User: The target is a CENP-V/GFA domain-containing protein from Pseudomonadota.

Target sequence: MSRSGGCLCGKVRYEAKADPMMTGVCHCKNCQKQAGSAFSTLAAFQKADLSFSGEMSLYEDSDTDTGNTVKRFFCGTCGSPLYSQVPAQPDMAYLKTGTLDDTEGFVAMFHCWSSTKQDWVELNPDVPAFEQNPPG

Starting minibinder: GRKHTPKEQRKAVREAILLWMEIMKDERKEAEERAAAGDPEGIELLAKLNDPNYNQAAFINFMAAFMKWYREQ

Co-folded model of the target and the binder:
Amino acid sequence: MSRSGGCLCGKVRYEAKADPMMTGVCHCKNCQKQAGSAFSTLAAFQKADLSFSGEMSLYEDSDTDTGNTVKRFFCGTCGSPLYSQVPAQPDMAYLKTGTLDDTEGFVAMFHCWSSTKQDWVELNPDVPAFEQNPPG
Amino acid sequence: GRKHTPKEQRKAVREAILLWMEIMKDERKEAEERAAAGDPEGIELLAKLNDPNYNQAAFINFMAAFMKWYREQ
């Protein structure tokens, strides 16, 4: 898995100076719509470890099951989703791993929001799956 | 540390997550018992454990520390 990536058109680029803190798959309906996919694949980083070039557009997604607004950053030219940020954790960024230059070796550590997973999607039974967010 | 296979990493991550779940289960049980006894620290801890934002941050920090250690093995 590379530490660099960007949007489809190349106007937004990024590089990470550290390994991700964790990786996972989110099956919530908002992630499905935002990704245009059955799910979203994510890597969590300290935001300070990411360097971006090019301008991103922001959608403030306030209609969430937790009541938190999720800031969803994407390329305004090609629509590629880049990362999201939750106000409760302002120093974290959840990078969309589909935008990495090389996705070989991606390993999902867990699935969240399996309660809204599309039925046809089959999960590796060795990977923990949570009905919503990981428990606390 | 050495490079781990995807299968080895999945097993280690699964075990770390299961450990985290046991830790949180024990903390919640203790907080509930202390809160039922009127202990202010138990009441405060139970409120934190019921806060999804606190739980998400705690889980991410635990997993980040585990992954840092695991990569060094």
């Amino acid at each position: 898995m590379s530490r660099s990536g960007g949007c489809l058109c190349g106007k937004v680029r990024y590089e990470a100076k550290a390994d991700p803190m964790m990786t996972g798959v989110c099956h919530c309906k908002n992630c499905q719509k935002q990704a245009g996919s059955a799910f979203s694949t994510l890597a969590a980083f300290q935001k300070a470890d990411l360097s971006f070039s090019g301008e991103m557009s922001l959608y403030e997604d306030s209609d969430t099951d937790t009541g938190n607004t999720v800031k969803r950053f994407f390329c305004g030219t090609c629509g590629s989703p880049l990362y999201s940020q939750v106000p409760a954790q302002p120093d974290m960024a959840y990078l969309k791993t589909g935008t990495l230059d090389d996705t070989e070796g991606f390993v999902a550590m867990f699935h969240c929001w399996s309660s809204t997973k599309q039925d046809w999607v089959e999960l590796n039974p060795d990977v923990p799956a949570f009905e919503q967010n990981p428990p606390g | 540390g050495r490079k781990h296979t995807p299968k080895e990493q999945r097993k280690a991550v699964r075990e770390a997550i299961l450990l985290w779940m046991e830790i949180m289960k024990d903390e919640r049980k203790e907080a509930e018992e202390r809160a039922a006894a009127g202990d202010p620290e138990g009441i405060e801890l139970l409120a934190k454990l019921n806060d999804p934002n606190y739980n998400q941050a705690a889980f991410i920090n635990f997993m980040a520390a585990f992954m840092k250690w695991y990569r060094e093995q």

All structures and outcomes here are computed predictions, and none is measured. How does the first candidate fare, with binder substitutions V13->L in helix 1 and I60->T in helix 3?

Reply: It scores below the start, which remains the baseline. Neither design is placed reliably on the target, so contacts cannot explain the difference.

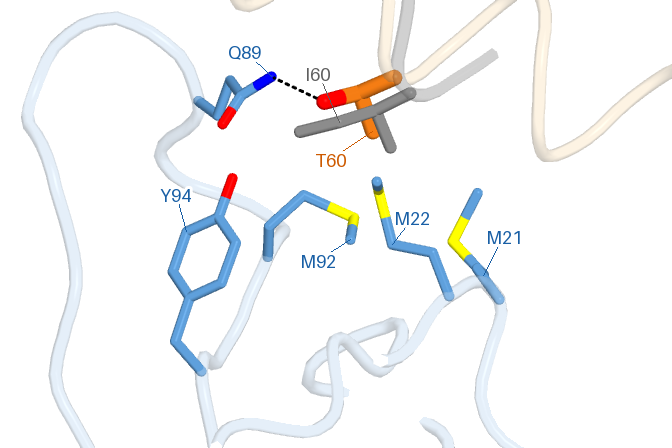
I60->T with target M21, M22, Q89, M92 and Y94, showing the old side chain in gray, the new in orange and target residues in blue. Dashes in these pictures mark polar contacts in a single prediction; the text follows the consensus of the predictions, so the two can differ.

User: What about F59->P with I60->E, both in helix 3?

Reply: The pair is predicted to be about neutral and is not kept. Proline usually disrupts helices, but with the docking uncertain before and after, this says little about either position.

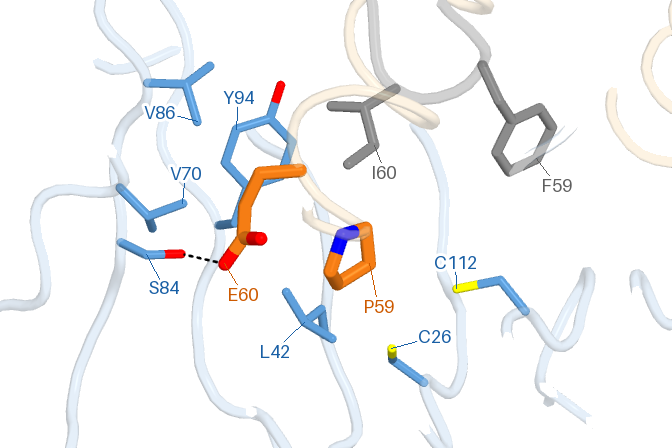
F59->P and I60->E near target L42, V70, V86 and Y94, with the old binder overlaid on the new pose.

User: And R14->H in helix 1 with R71->M in helix 3?

Reply: This is computed to be unfavorable, so the baseline stays. The binder gives up two positively charged arginines, but there is no dependable pose to show whether that matters.

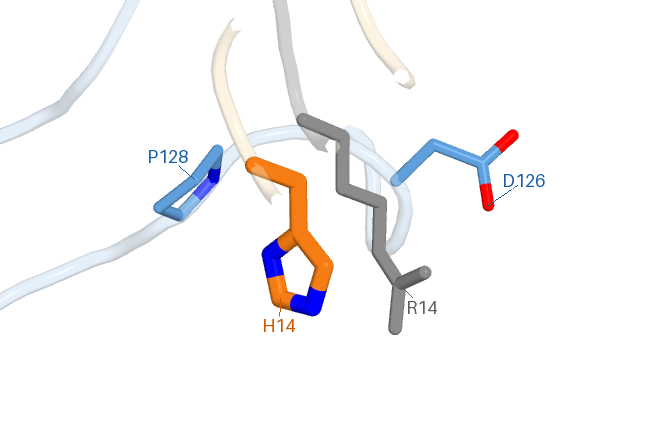
R14->H with target D126 and P128.

User: How do Q56->T and M67->I do in helix 3?

Reply: They score about level with the baseline and are dropped. Both introduce beta-branched side chains, and the binder's placement remains unresolved.

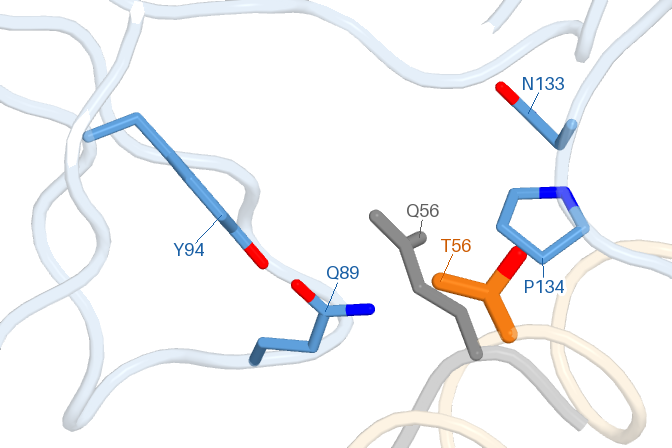
Q56->T with target Q89, Y94, N133 and P134.

User: What if V13->L is paired with M67->G?

Reply: That is predicted to impair binding, and the start is retained. Glycine may destabilize helix 3, or leucine may be too bulky, but neither design offers trustworthy contacts to check.

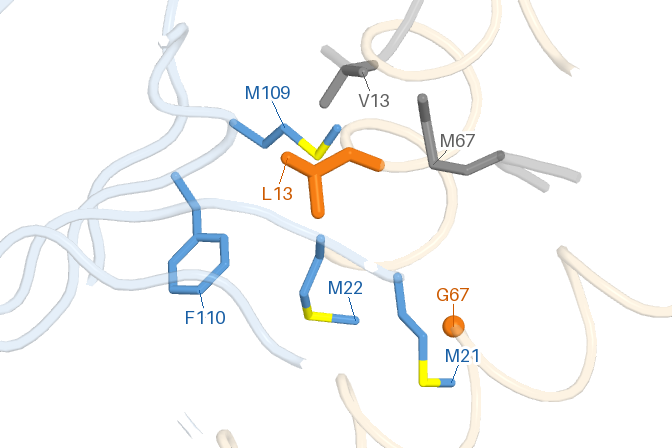
V13->L and M67->G with target M21, M22, M109 and F110.

User: What does V13->A do alone?

Reply: It is predicted to improve binding greatly and becomes the baseline. Where the valine design has no clear placement, this one docks with A13 against target M109. The likely reason is that a methyl group lets helix 1 approach closely, while valine and leucine take up too much room. Alanine also suits a helix better than valine does.

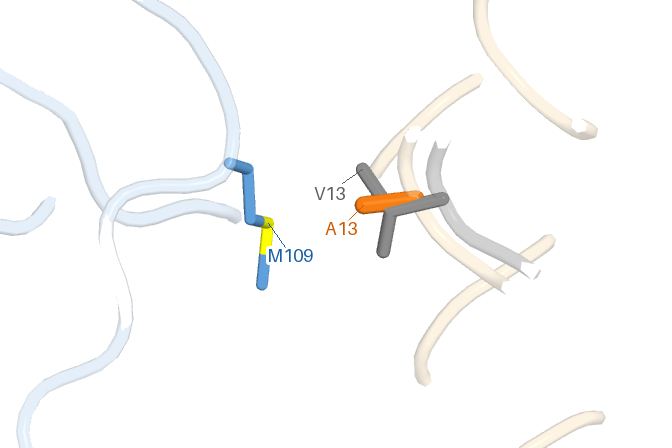
V13->A with target M109.

User: On that baseline, what about A64->L in helix 3?

Reply: It scores far below the baseline, so A64 stays. Alanine rests against target M21, and with leucine the docking becomes uncertain. This suggests another tight spot, where extra hydrophobic bulk does not fit.

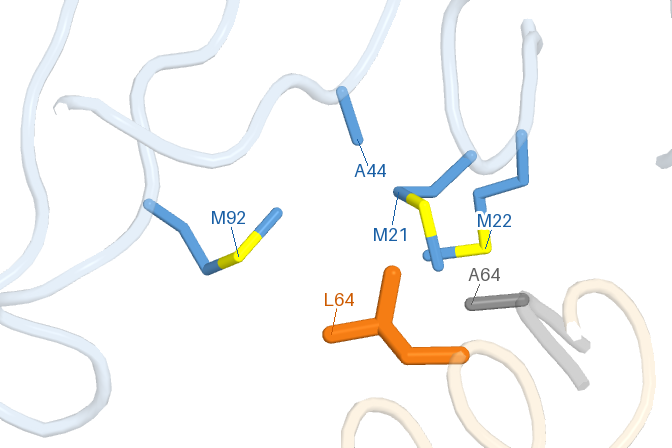
A64->L with target M21, M22, A44 and M92.

User: And I17->L in helix 1 with N53->D in helix 3?

Reply: The pair is predicted to be strongly deleterious and is discarded. In the baseline, I17 touches target P128, while N53 hydrogen-bonds to target N68 and lies against A88. The candidate has no reliable pose. Leucine changes the branching, and aspartate replaces an amide donor with a negative charge, so either could be responsible.

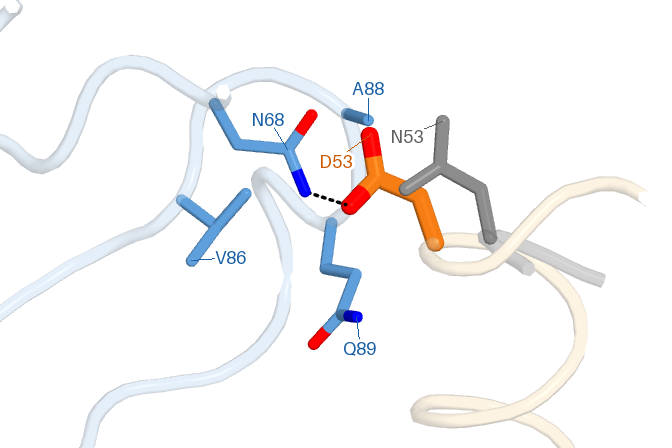
N53->D with target N68, V86, A88 and Q89.

User: How about A13->E with R71->A?

Reply: This is computed to be highly unfavorable, leaving the baseline unchanged. Beforehand, A13 meets target M109, and R71 contacts target D19 and hydrogen-bonds to the backbone of target P20. Afterward, no placement is convincing. Glutamate plausibly crowds a snug nonpolar site, and alanine cannot match arginine's reach, but the effects cannot be separated.

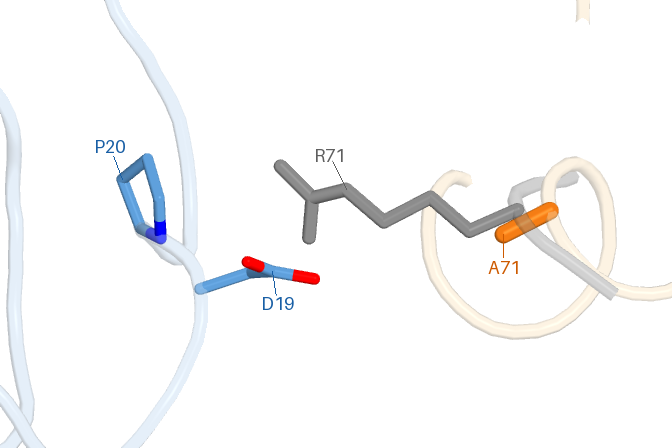
R71->A with target D19 and P20, the candidate superimposed on the earlier design's pose.

User: What happens with R10->L in helix 1 and Q56->E?

Reply: The candidate scores below the baseline and is set aside. L10 keeps arginine's contacts with target V107 and V127. Q56 only grazes target Q89 and N133, whereas E56 hydrogen-bonds to target Y94. Binder Q9, meanwhile, loses target V107. The cause is unclear, but a new hydrogen bond evidently does not guarantee a gain.

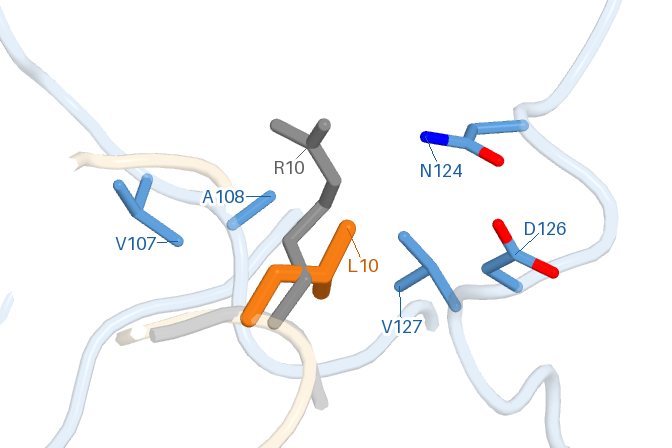
R10->L with target V107, A108, N124, D126 and V127.

User: And M24->Y, in helix 1?

Reply: It is predicted to be beneficial and joins V13->A in the baseline. M24 touches target G136, while Y24 lies against target P135. Binder W20 trades a hydrogen bond to the P135 backbone for packing against target P134 and P135. Binder I17 gains target F130, and binder N55 loses G136. Aromatic rings pack well against proline, which may explain the gain.

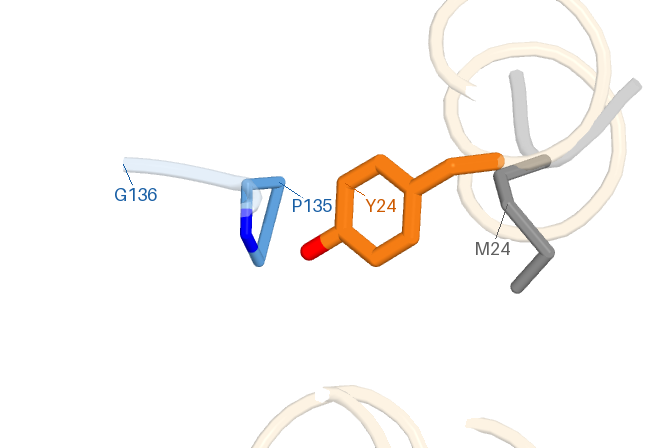
M24->Y with target P135 and G136.

User: What about W20->I, a helical turn away?

Reply: That is predicted to impair binding severely, so W20 stays. Tryptophan spans target P134 and P135, but isoleucine reaches only P135, and the binder shifts. Binder I17 picks up target M109, and binder D51 touches and hydrogen-bonds to target T66. However, binder Q9 and M21 lose target V107 and P135, respectively, and binder N53 loses its hydrogen bond to target N68. The broad indole ring probably helps hold the binder's orientation.

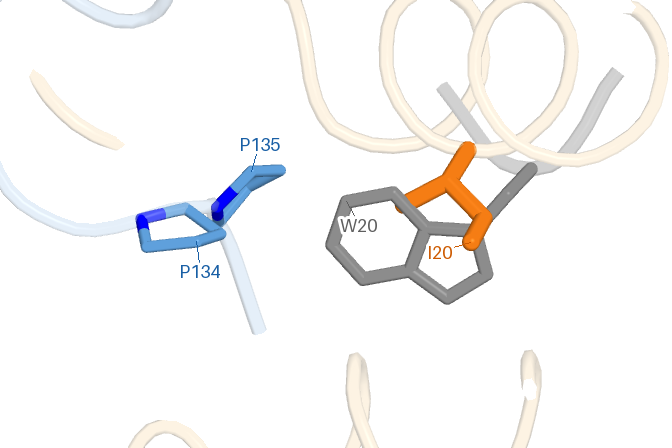
W20->I with target P134 and P135.

User: How does A64->T fare?

Reply: It is computed to be unfavorable and is not adopted. Threonine still touches target M21, but other contacts rearrange. Binder I60 exchanges target M92 for Q89, binder Q56 loses a hydrogen bond to target Y94, binder P6 replaces Q9 against target V107, and binder F59 gains target F130. As with leucine, the position appears to have little room beyond alanine.

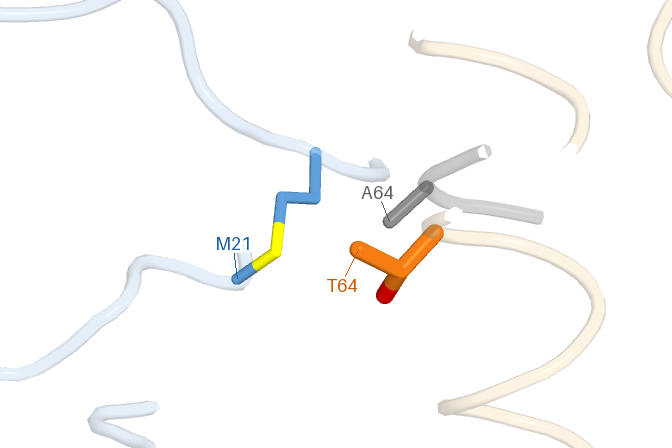
A64->T with target M21.

User: What about R14->K together with Q56->V?

Reply: This candidate scores above the baseline, and both substitutions are carried forward. K14 retains arginine's charge and its contact with target P128. V56 gives up glutamine's contact with target Q89 and hydrogen bond to Y94, settling against target N133. Binder N53 gains a backbone hydrogen bond to target Q89, and binder F59 exchanges target M22 for F130. Compact valine may seat helix 3 better, though neither substitution can be credited alone.

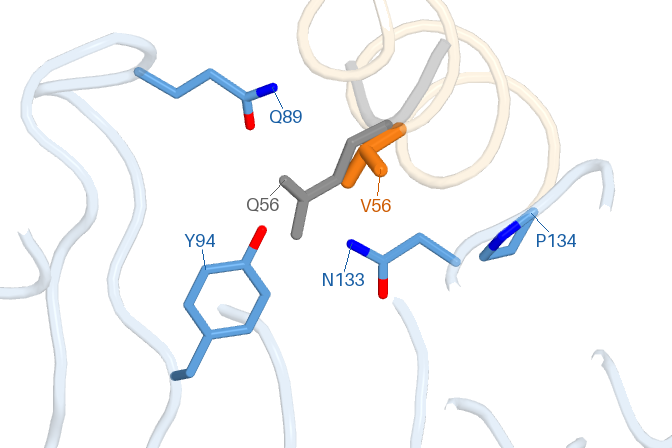
Q56->V with target Q89, Y94, N133 and P134.

User: What does I17->L do by itself?

Reply: It is predicted to be deleterious, so I17 stays. Isoleucine contacts target F110, P128 and F130, while leucine misses F110. The backbone hydrogen bond from binder N53 to target Q89 also disappears, as does the contact between binder R71 and target D19. Since these side chains are isomers, shape seems to matter here.

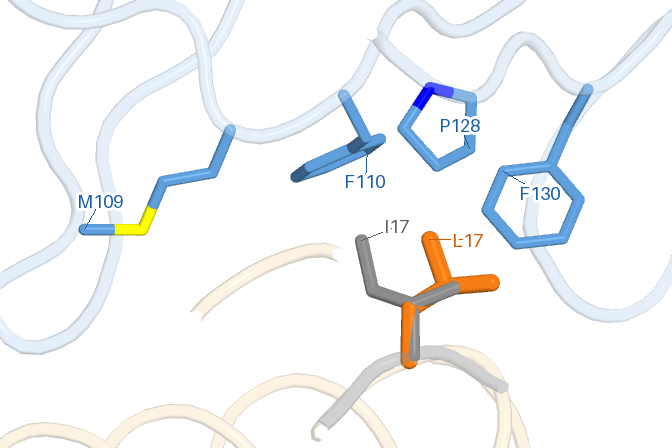
I17->L with target M109, F110, P128 and F130.

User: And P6->K in helix 1 with F59->W?

Reply: The pair scores below the baseline and is not kept. P6 only brushes target V107, whereas K6 contacts both G105 and V107. W59 keeps target F110 and P134 but trades F130 for M22. Binder N53 swaps its backbone hydrogen bond to target Q89 for a side-chain one, and binder R71 loses its hold on target D19 and P20. The larger ring may displace helix 3, although lysine could also contribute.

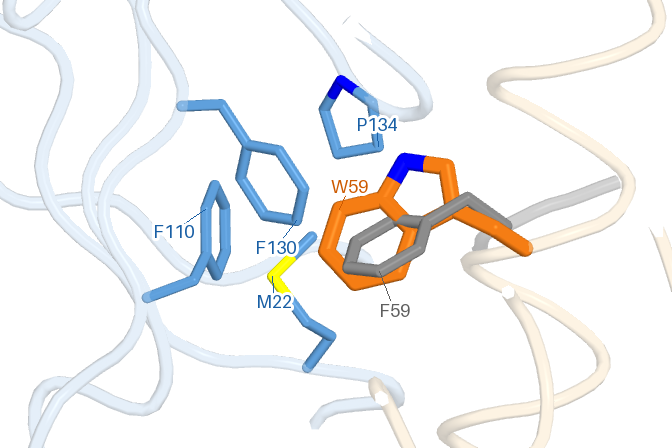
F59->W with target M22, F110, F130 and P134.

User: Which design comes out best, and what does this target want from a binder?

Reply: The best carries V13->A, R14->K, M24->Y and Q56->V. It scores far above the start and has a confidently predicted interface.

Final sequence: GRKHTPKEQRKAAKEAILLWMEIYKDERKEAEERAAAGDPEGIELLAKLNDPNYNVAAFINFMAAFMKWYREQ

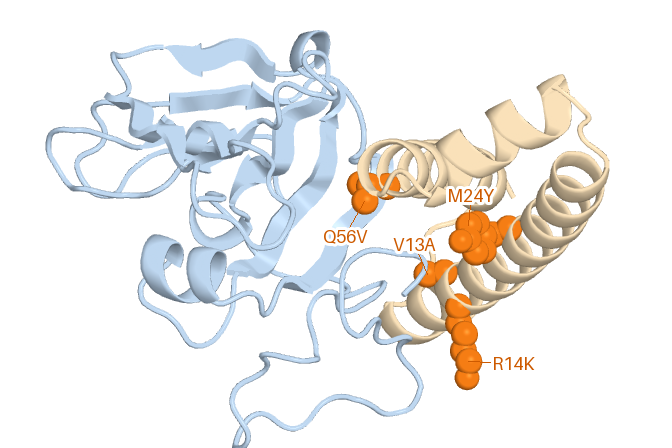
The final complex, with the target pale blue, the binder pale orange and side chains that differ from the start as orange spheres.

The predictions favor a largely nonpolar face on helices 1 and 3, with alanine at binder positions 13 and 64, against target M109 and M21, respectively. They favor isoleucine at 17 against target F110, P128 and F130, tryptophan at 20 over target P134 and P135, and tyrosine at 24 beside P135.

Other preferences are less certain because they rest on modelled contacts and paired substitutions. Binder F59 meets target F110, F130 and P134, while binder I60 covers target M21, M22, M92 and Y94. Binder K14 and V56 are favored together, and binder N53 and R71 supply hydrogen bonds to target loops.

The predictions argue against adding bulk at 13 or 64, changing the branching at 17, or replacing the ring at 20 with a smaller aliphatic side chain.